# Nanobody edits against a DUF4442 domain-containing protein

The target was a DUF4442 domain-containing protein from Saprospiraceae.

Target sequence: MAFDRSLAKKLSNPWKFRLWMVKSLPMGLLSGMYIQSLDEQACVVVLKERWWIRNPFGSVFWAVMGMAAELSSGALVFAHAKGRNVKFILVGVEGEFFKKVKGKSYYFCETGSDVLRSIEQIVNPNDTSVVILQVTARDEAGQLLAEFRFRWQLKKPMN

Starting nanobody, numbered sequentially: QVQLQESGGGLVQAGGSLRLSCAASGSTYSPFYMGWYRQAPGKEREQVAGIFRNGITLYADSVKGRFTISRDNDTVYLQMNSLKPEDTAVYYCAAEIVDRSRGSRLEQYWGQGTQVTVSS

Folding the sequences together gives this model.
């Protein structure tokens, strides 16, 4: 199976995802982030502003924004990779911040076709491929708040 | 060279409707995001509505329930109903394109703007 729709449905279920985070990603649980939607092309993560994720300047702390943005790209990679037995690891990140984040913010990764293309470029076991996934952070009106680029390394393991 | 062509603005009475359209051309990449901003005299440009390639939409609170954004390929539409004098502004179309050959950086492109005037 190319794209794992069952996994995508589980990841975008807020209760199942929270239960998973209790054990596997407690920092994600504390942030209040969740996956709003995940399909073959895109992932959207939502992050509510909370006082414990603010920096001293009154904005959401950049690292919490980065975690939400990473999740949007990582969930997309995971849903493409799992059905193809591809391992993945984050190897780089860039970010630019344009506006202070107040209130709810949305993290959009729309590069699912690039993930698929990068997986298809892995010909032999143990070969790797690197894909750069772009993520935008926006408020409820769609105002661009930040931009990220995540470098994901993909590898097909030996049998 | 990416170009955005806006149309559909004009003068309308309060409570009326207008439909804006904007077509993006000149790129090999379909925009991930297209949207509408507006700027009234003496005010900052503000986001009005946006739509992603997958159909997800975002709206400013001041226009929710009155404005509807839609998209057909690289053309975006803004249906503006129940217009108020406060909606008077120049409306700008914007498109955001990510080009893999340029390090996957976000590039924003803007139209020339179309005037919307709502008289009371």

All structures and outcomes here came from computational prediction, not from an assay.

## Round 1: Ser101→Glu

Ser101→Glu in CDR3 left the binder's predicted hold on the target about as it was. Neither side chain made a steady target contact, so the new charge apparently had no partner. The starting design remained the current lead.

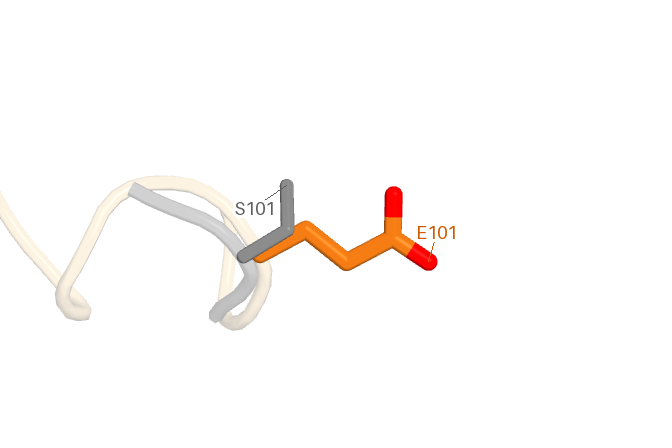
Ser101→Glu, with no target residue close enough to draw; close-ups show old side chains in gray, new ones in orange and target residues in blue. Dashes in these pictures mark polar contacts in a single prediction; the text counts only contacts that most of the models share.

## Round 2: Ile56→Thr, Asp99→Ser, Gln108→Glu

In this model, Ile56→Thr in CDR2 with Asp99→Ser and Gln108→Glu in CDR3 appeared to leave the binder far worse at binding. No reliable complex emerged. Only Ile56 had made steady contact, against target Phe108, but no single edit could be blamed. All were dropped.

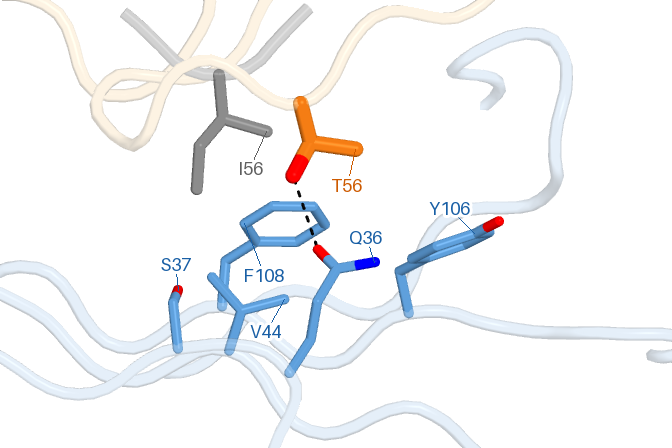
Ile56→Thr near target Val44, Tyr106 and Phe108.

## Round 3: Asn54→Asp, Leu106→Phe

With Asn54→Asp in CDR2 and Leu106→Phe in CDR3, predicted affinity fell sharply, and the binder could not be placed with confidence. Asn54 had only grazed target Asp39 and Ala42, while Leu106 had nestled against target Thr136, Leu144 and Glu147. Charge repulsion or a crowding ring might have been responsible. Neither edit was kept.

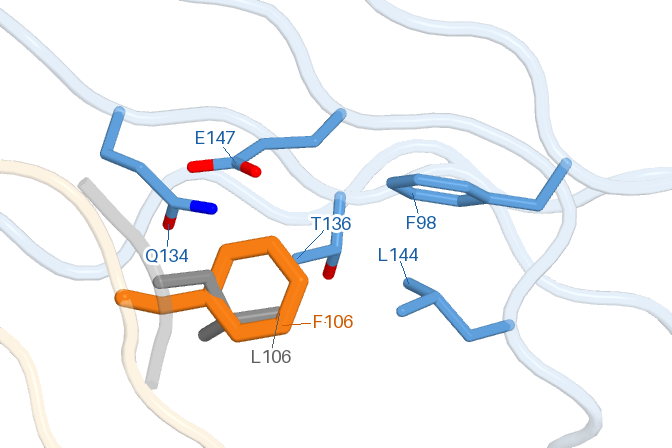
Leu106→Phe laid onto the earlier design's pose, near target Thr136, Leu144 and Glu147.

## Round 4: Tyr33→Phe, Tyr59→Met

The binder with Tyr33→Phe in CDR1 and Tyr59→Met in CDR2 was expected to bind more avidly than the current lead, and replaced it. Phe33 still lay against target Arg138, and packed against target Gly142 where tyrosine had hydrogen-bonded to the backbone. Met59 preserved a backbone-to-backbone bond with target Glu140, which needs no particular side chain. The gain belonged to the pair.

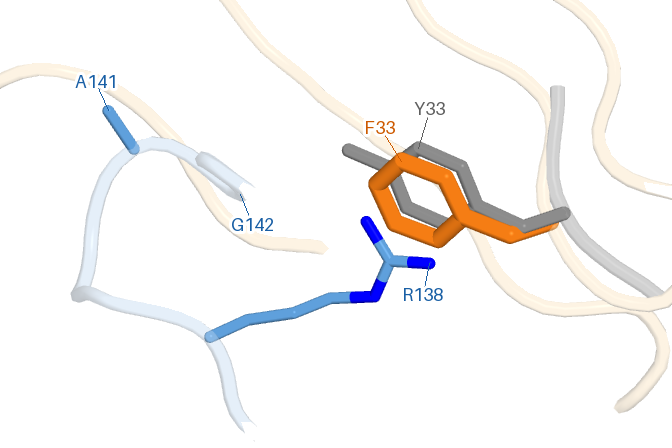
Tyr33→Phe beside target Arg138, Ala141 and Gly142.

## Round 5: Arg105→Asp

Arg105→Asp in CDR3 left the modelled hold far looser, with no dependable pose, and was discarded. Arg105 had formed a salt bridge with target Glu96 and rested against target Arg149 despite their like charges. A short, negative side chain probably lost that packing and repelled the surrounding glutamates.

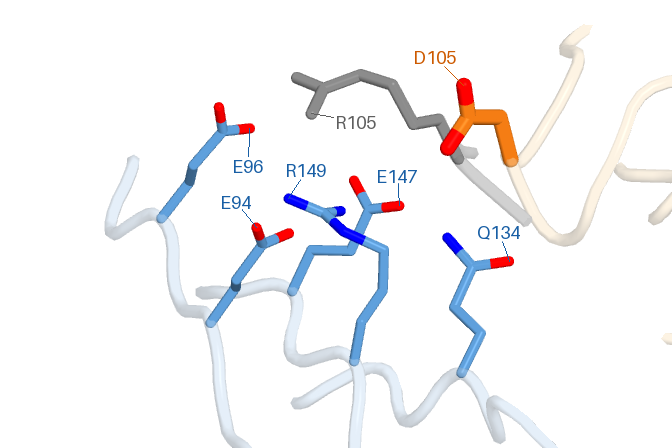
Arg105→Asp among target Glu94, Glu96, Glu147 and Arg149.

## Round 6: Leu58→Thr

In this model, Leu58→Thr in CDR2 made the binder much worse at binding, and no trustworthy complex formed. Leu58 had fitted among target Tyr106, Arg138, Glu140 and Gly142. Threonine, shorter and more polar, likely could not fill that space. Leucine stayed.

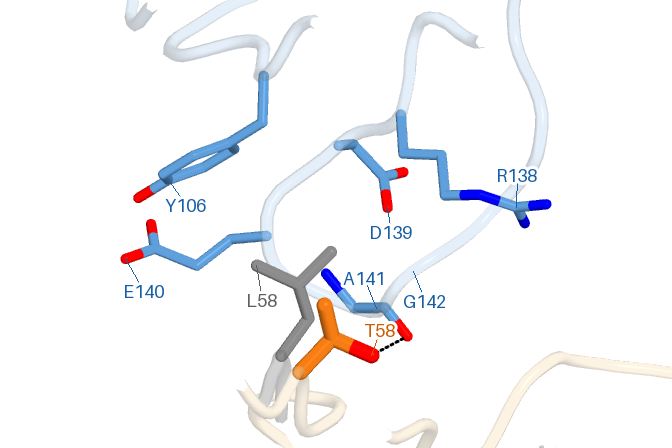
Leu58→Thr near target Tyr106, Arg138, Glu140 and Gly142.

## Round 7: Phe52→Met

With Phe52→Met in CDR2, predicted affinity rose, and the variant became the current lead. Phenylalanine had touched target Phe108 and Arg138; methionine touched target Phe108 and Glu110. Binder Ile56 gained contact with target Val44, and binder Leu58 with target Phe108 and Ala141, although binder Arg53 lost its salt bridge to target Glu110. A flexible, unbranched side chain may have let the loop settle closer.

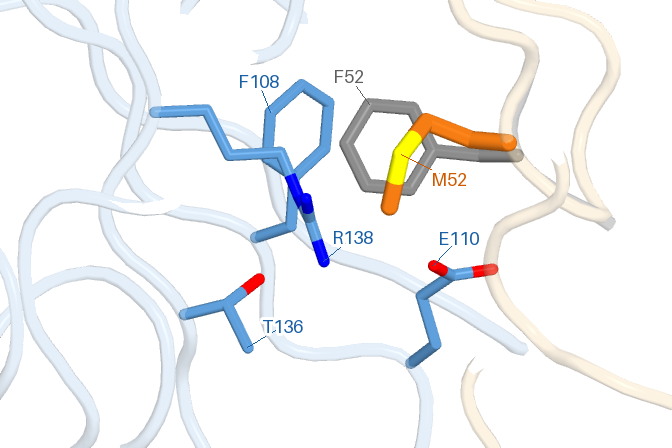
Phe52→Met near target Phe108, Glu110 and Arg138.

## Round 8: Phe32→Ile, Gly50→Asp, Leu58→Ile

The binder with Phe32→Ile in CDR1 plus Gly50→Asp and Leu58→Ile in CDR2 was expected to bind far less avidly than the current lead. Its position became uncertain. Phe32 had leaned on target Glu110, Gly50 had skimmed target Ala141, and Leu58 had been closely surrounded. Added bulk and charge at 50, or altered branching at 58, were plausible but unseparated causes. None was retained.

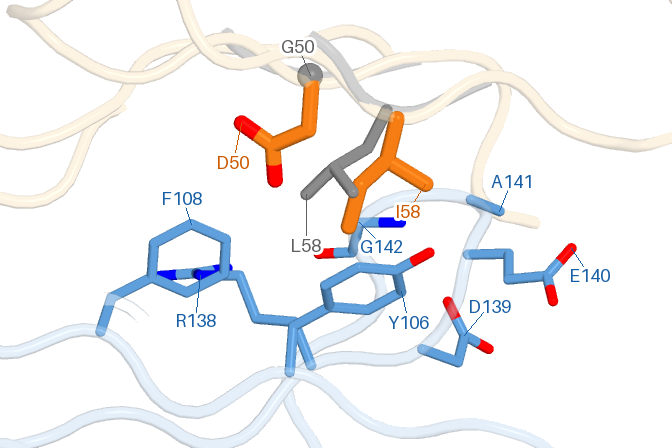
Leu58→Ile and Gly50→Asp laid onto the earlier design's pose, near target Phe108, Arg138 and Ala141.

## Round 9: Arg53→Asn, Arg100→Glu

Arg53→Asn in CDR2 with Arg100→Glu in CDR3 loosened the predicted hold greatly. Asn53 kept its backbone hydrogen bond to target Glu110 but lost arginine's bond to that residue's backbone. Arg100 had paired with target Asp114 beside like-charged target Arg117; glutamate reversed the arrangement, pairing with Arg117 beside Asp114. The new salt bridge did not rescue the pair, which was dropped.

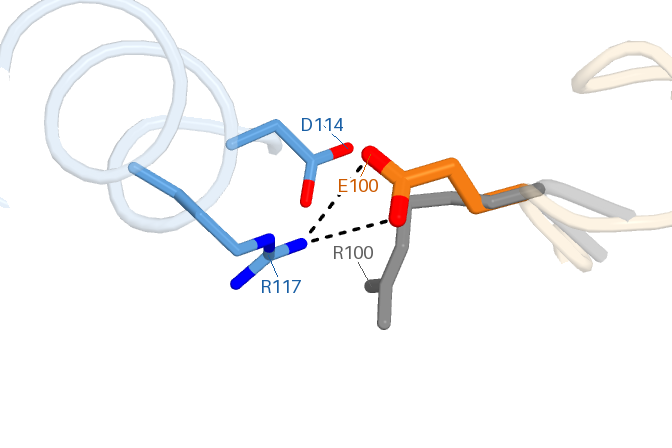
Arg100→Glu beside target Asp114 and Arg117.

## Round 10: Asn54→Gln

In this model, Asn54→Gln in CDR2 left the binder about as good at binding as before. The longer amide rested against target Glu110, which asparagine had only brushed, while binder Leu58 lost contact with target Ala141. These changes may have offset each other. The current lead stood.

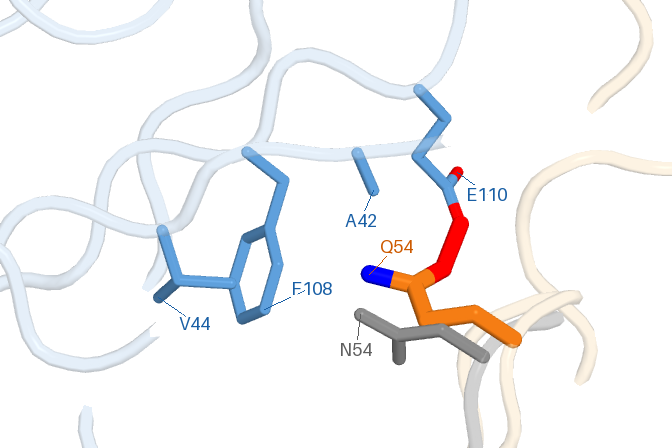
Asn54→Gln near target Ala42, Val44 and Glu110.

## Round 11: Phe32→Val, Asn54→Gln, Ile56→Thr

With Phe32→Val in CDR1 plus Asn54→Gln and Ile56→Thr in CDR2, computed affinity rose, and this became the current lead. Val32 still touched target Glu110. Gln54 now lay against target Ala42, Val44 and Glu110, and its backbone hydrogen-bonded to Glu110. Thr56 kept contact with target Phe108 but released Val44. Binder Phe33 and Arg100 lost their packing against target Gly142 and Asp114, respectively.

Since Asn54→Gln alone had changed little, the smaller neighbors may have given it room, though their contributions were not isolated. Thr56, part of round 2's loss, was tolerated in this setting.

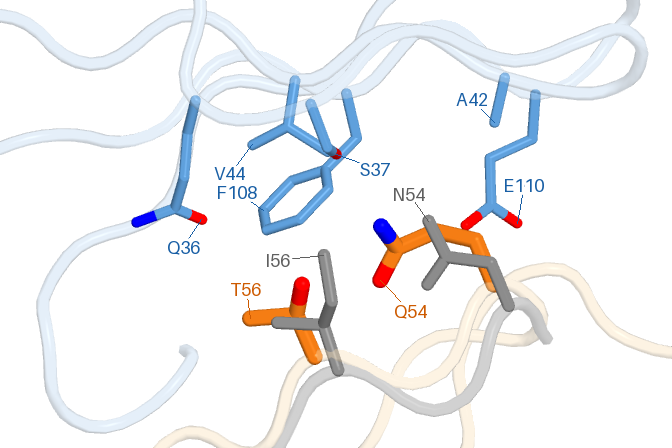
Asn54→Gln and Ile56→Thr near target Ala42, Val44, Phe108 and Glu110.

## Round 12: Arg100→Leu, Leu106→His

The binder with Arg100→Leu and Leu106→His, both in CDR3, was predicted to bind much less avidly than the current lead. Leu100 touched target Asp114 but could not form arginine's salt bridge. His106 hydrogen-bonded to target Glu147 but gave up leucine's contacts with target Thr136 and Leu144. Binder Val32 and Ser104 also slipped off target Glu110 and Ile132. Either edit could have been costly, and both were discarded.

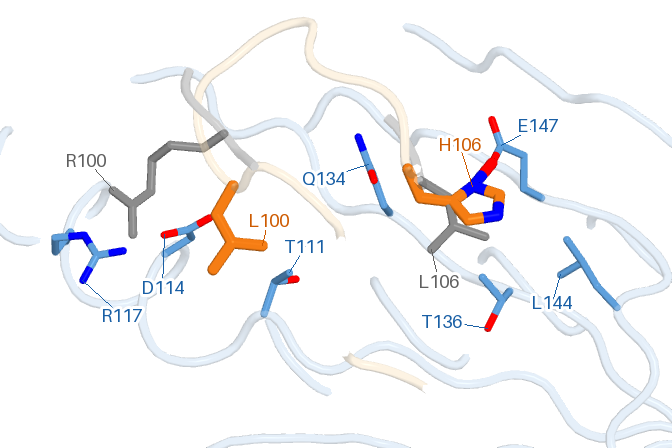
Leu106→His and Arg100→Leu near target Asp114, Arg117, Thr136, Leu144 and Glu147.

## Round 13: Phe33→Met, Met52→Leu

Phe33→Met in CDR1 with Met52→Leu in CDR2 left the modelled hold far looser, and neither was kept. Position 33 still met target Arg138, and position 52 still met target Phe108 and Glu110, so the contacts did not explain the loss. The missing ring or the added branch may have spoiled the fit.

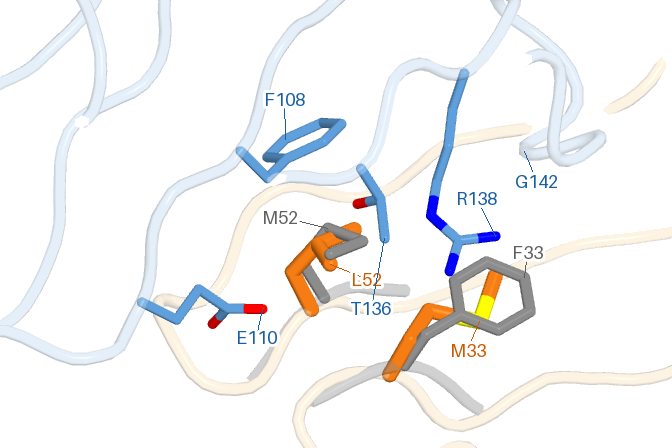
Met52→Leu and Phe33→Met near target Phe108, Glu110 and Arg138.

## Round 14: Phe33→Trp

In this model, Phe33→Trp in CDR1 appeared to make the binder worse at binding. Tryptophan still rested on target Arg138, but the binder's framework Lys64 lost a salt bridge to target Glu140. The larger ring may have nudged the binder aside. Phenylalanine stayed.

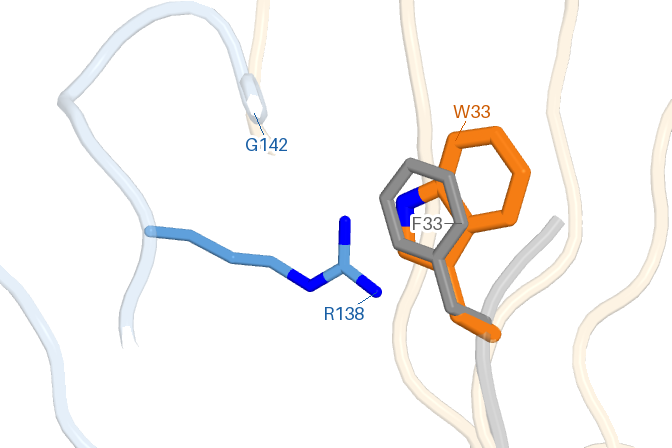
Phe33→Trp beside target Arg138 and Gly142.

## Round 15: Leu58→Met

With Leu58→Met in CDR2, predicted affinity fell. Methionine kept most of leucine's neighbors but lost target Tyr106, while binder Met52 gained contact with target Arg138. Together with the threonine result, this suggested that the site needed leucine's shape as well as its hydrophobicity. The edit was dropped.

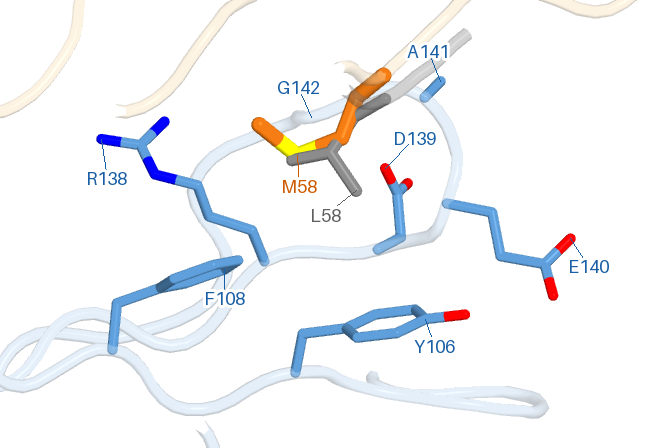
Leu58→Met among target Tyr106, Phe108, Arg138 and Glu140.

## Round 16: Phe33→Thr

The binder with Phe33→Thr in CDR1 was expected to bind far less avidly than the current lead, which stood. Threonine still touched target Arg138 and added a hydrogen bond to it, while binder Gln47 gained bonds to the backbone of target Gly142 and Gln143. These apparently could not replace a flat aromatic face against the arginine.

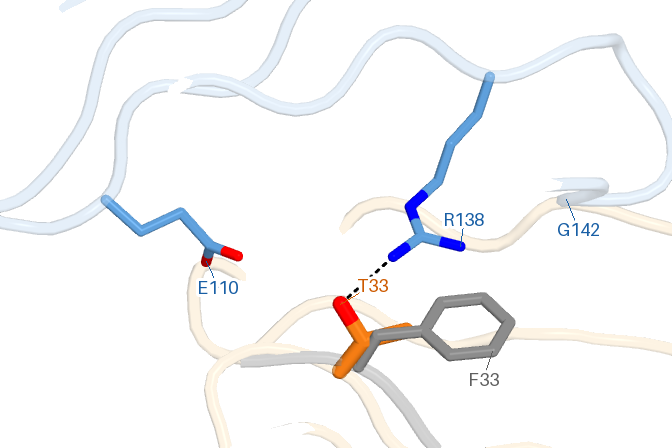
Phe33→Thr near target Glu110, Arg138 and Gly142.

## Round 17: Leu106→Tyr

Leu106→Tyr in CDR3 left the predicted hold much looser and was not adopted. Tyrosine kept contact with target Leu144 and the backbone bond to target Glu147, but lost target Thr136. As with histidine, binder Val32 and Ser104 lost their target contacts. Every ring tried here accompanied a large loss, suggesting a site too confined for one, though only tyrosine was tested alone.

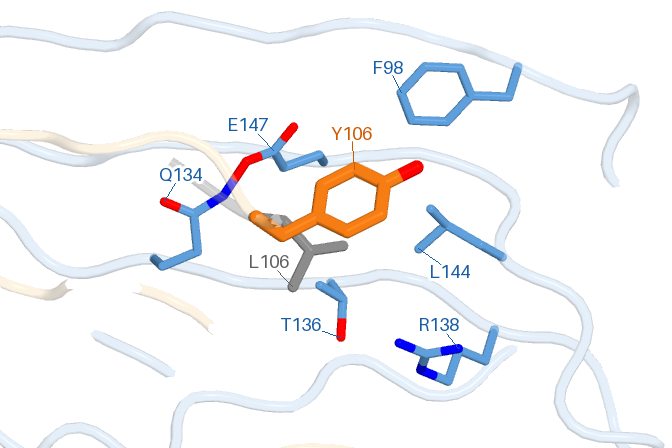
Leu106→Tyr near target Thr136, Leu144 and Glu147.

## The final design

The best design came from round 11 and carried Phe32→Val, Tyr33→Phe, Phe52→Met, Asn54→Gln, Ile56→Thr and Tyr59→Met. It was predicted to bind far better than the start, with a confidently modelled interface.

Final sequence: QVQLQESGGGLVQAGGSLRLSCAASGSTYSPVFMGWYRQAPGKEREQVAGIMRQGTTLMADSVKGRFTISRDNDTVYLQMNSLKPEDTAVYYCAAEIVDRSRGSRLEQYWGQGTQVTVSS

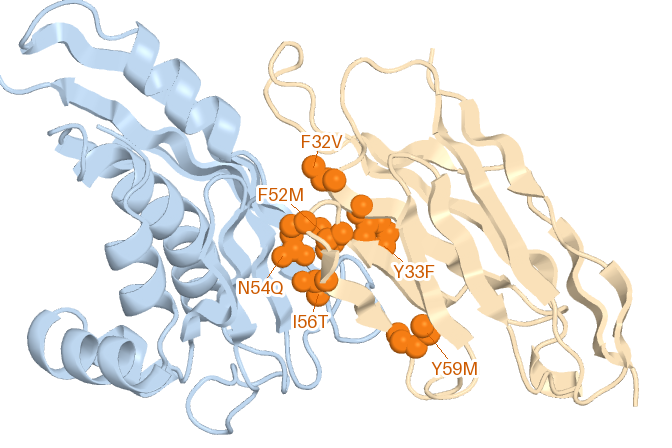
The final complex, with the target in pale blue, the binder in pale orange and side chains that differ from the start as orange spheres.

## What this target wants from a binder

The predictions favored a close fit against the target's strands and the loop around its Gly142. Target Arg138 was central, meeting binder Phe33, Leu58 and, through a salt bridge, Glu96. Phenylalanine suited binder position 33 better than tryptophan or threonine, and leucine was preferred at both 58 and 106. Near target Phe108 and Glu110, the model favored flexible methionine at binder position 52, and glutamine at 54 when combined with the smaller Val32 and Thr56.

The predictions also favored keeping binder Arg105, which paired with target Glu94 in the final model. Binder Arg53 and Arg100 paired with target Glu110 and Asp114, though neither was edited alone. The changes to avoid were a negative charge at binder position 105, rings at 106, a reshaped side chain at 58, and trading well-fitted packing for extra hydrogen bonds.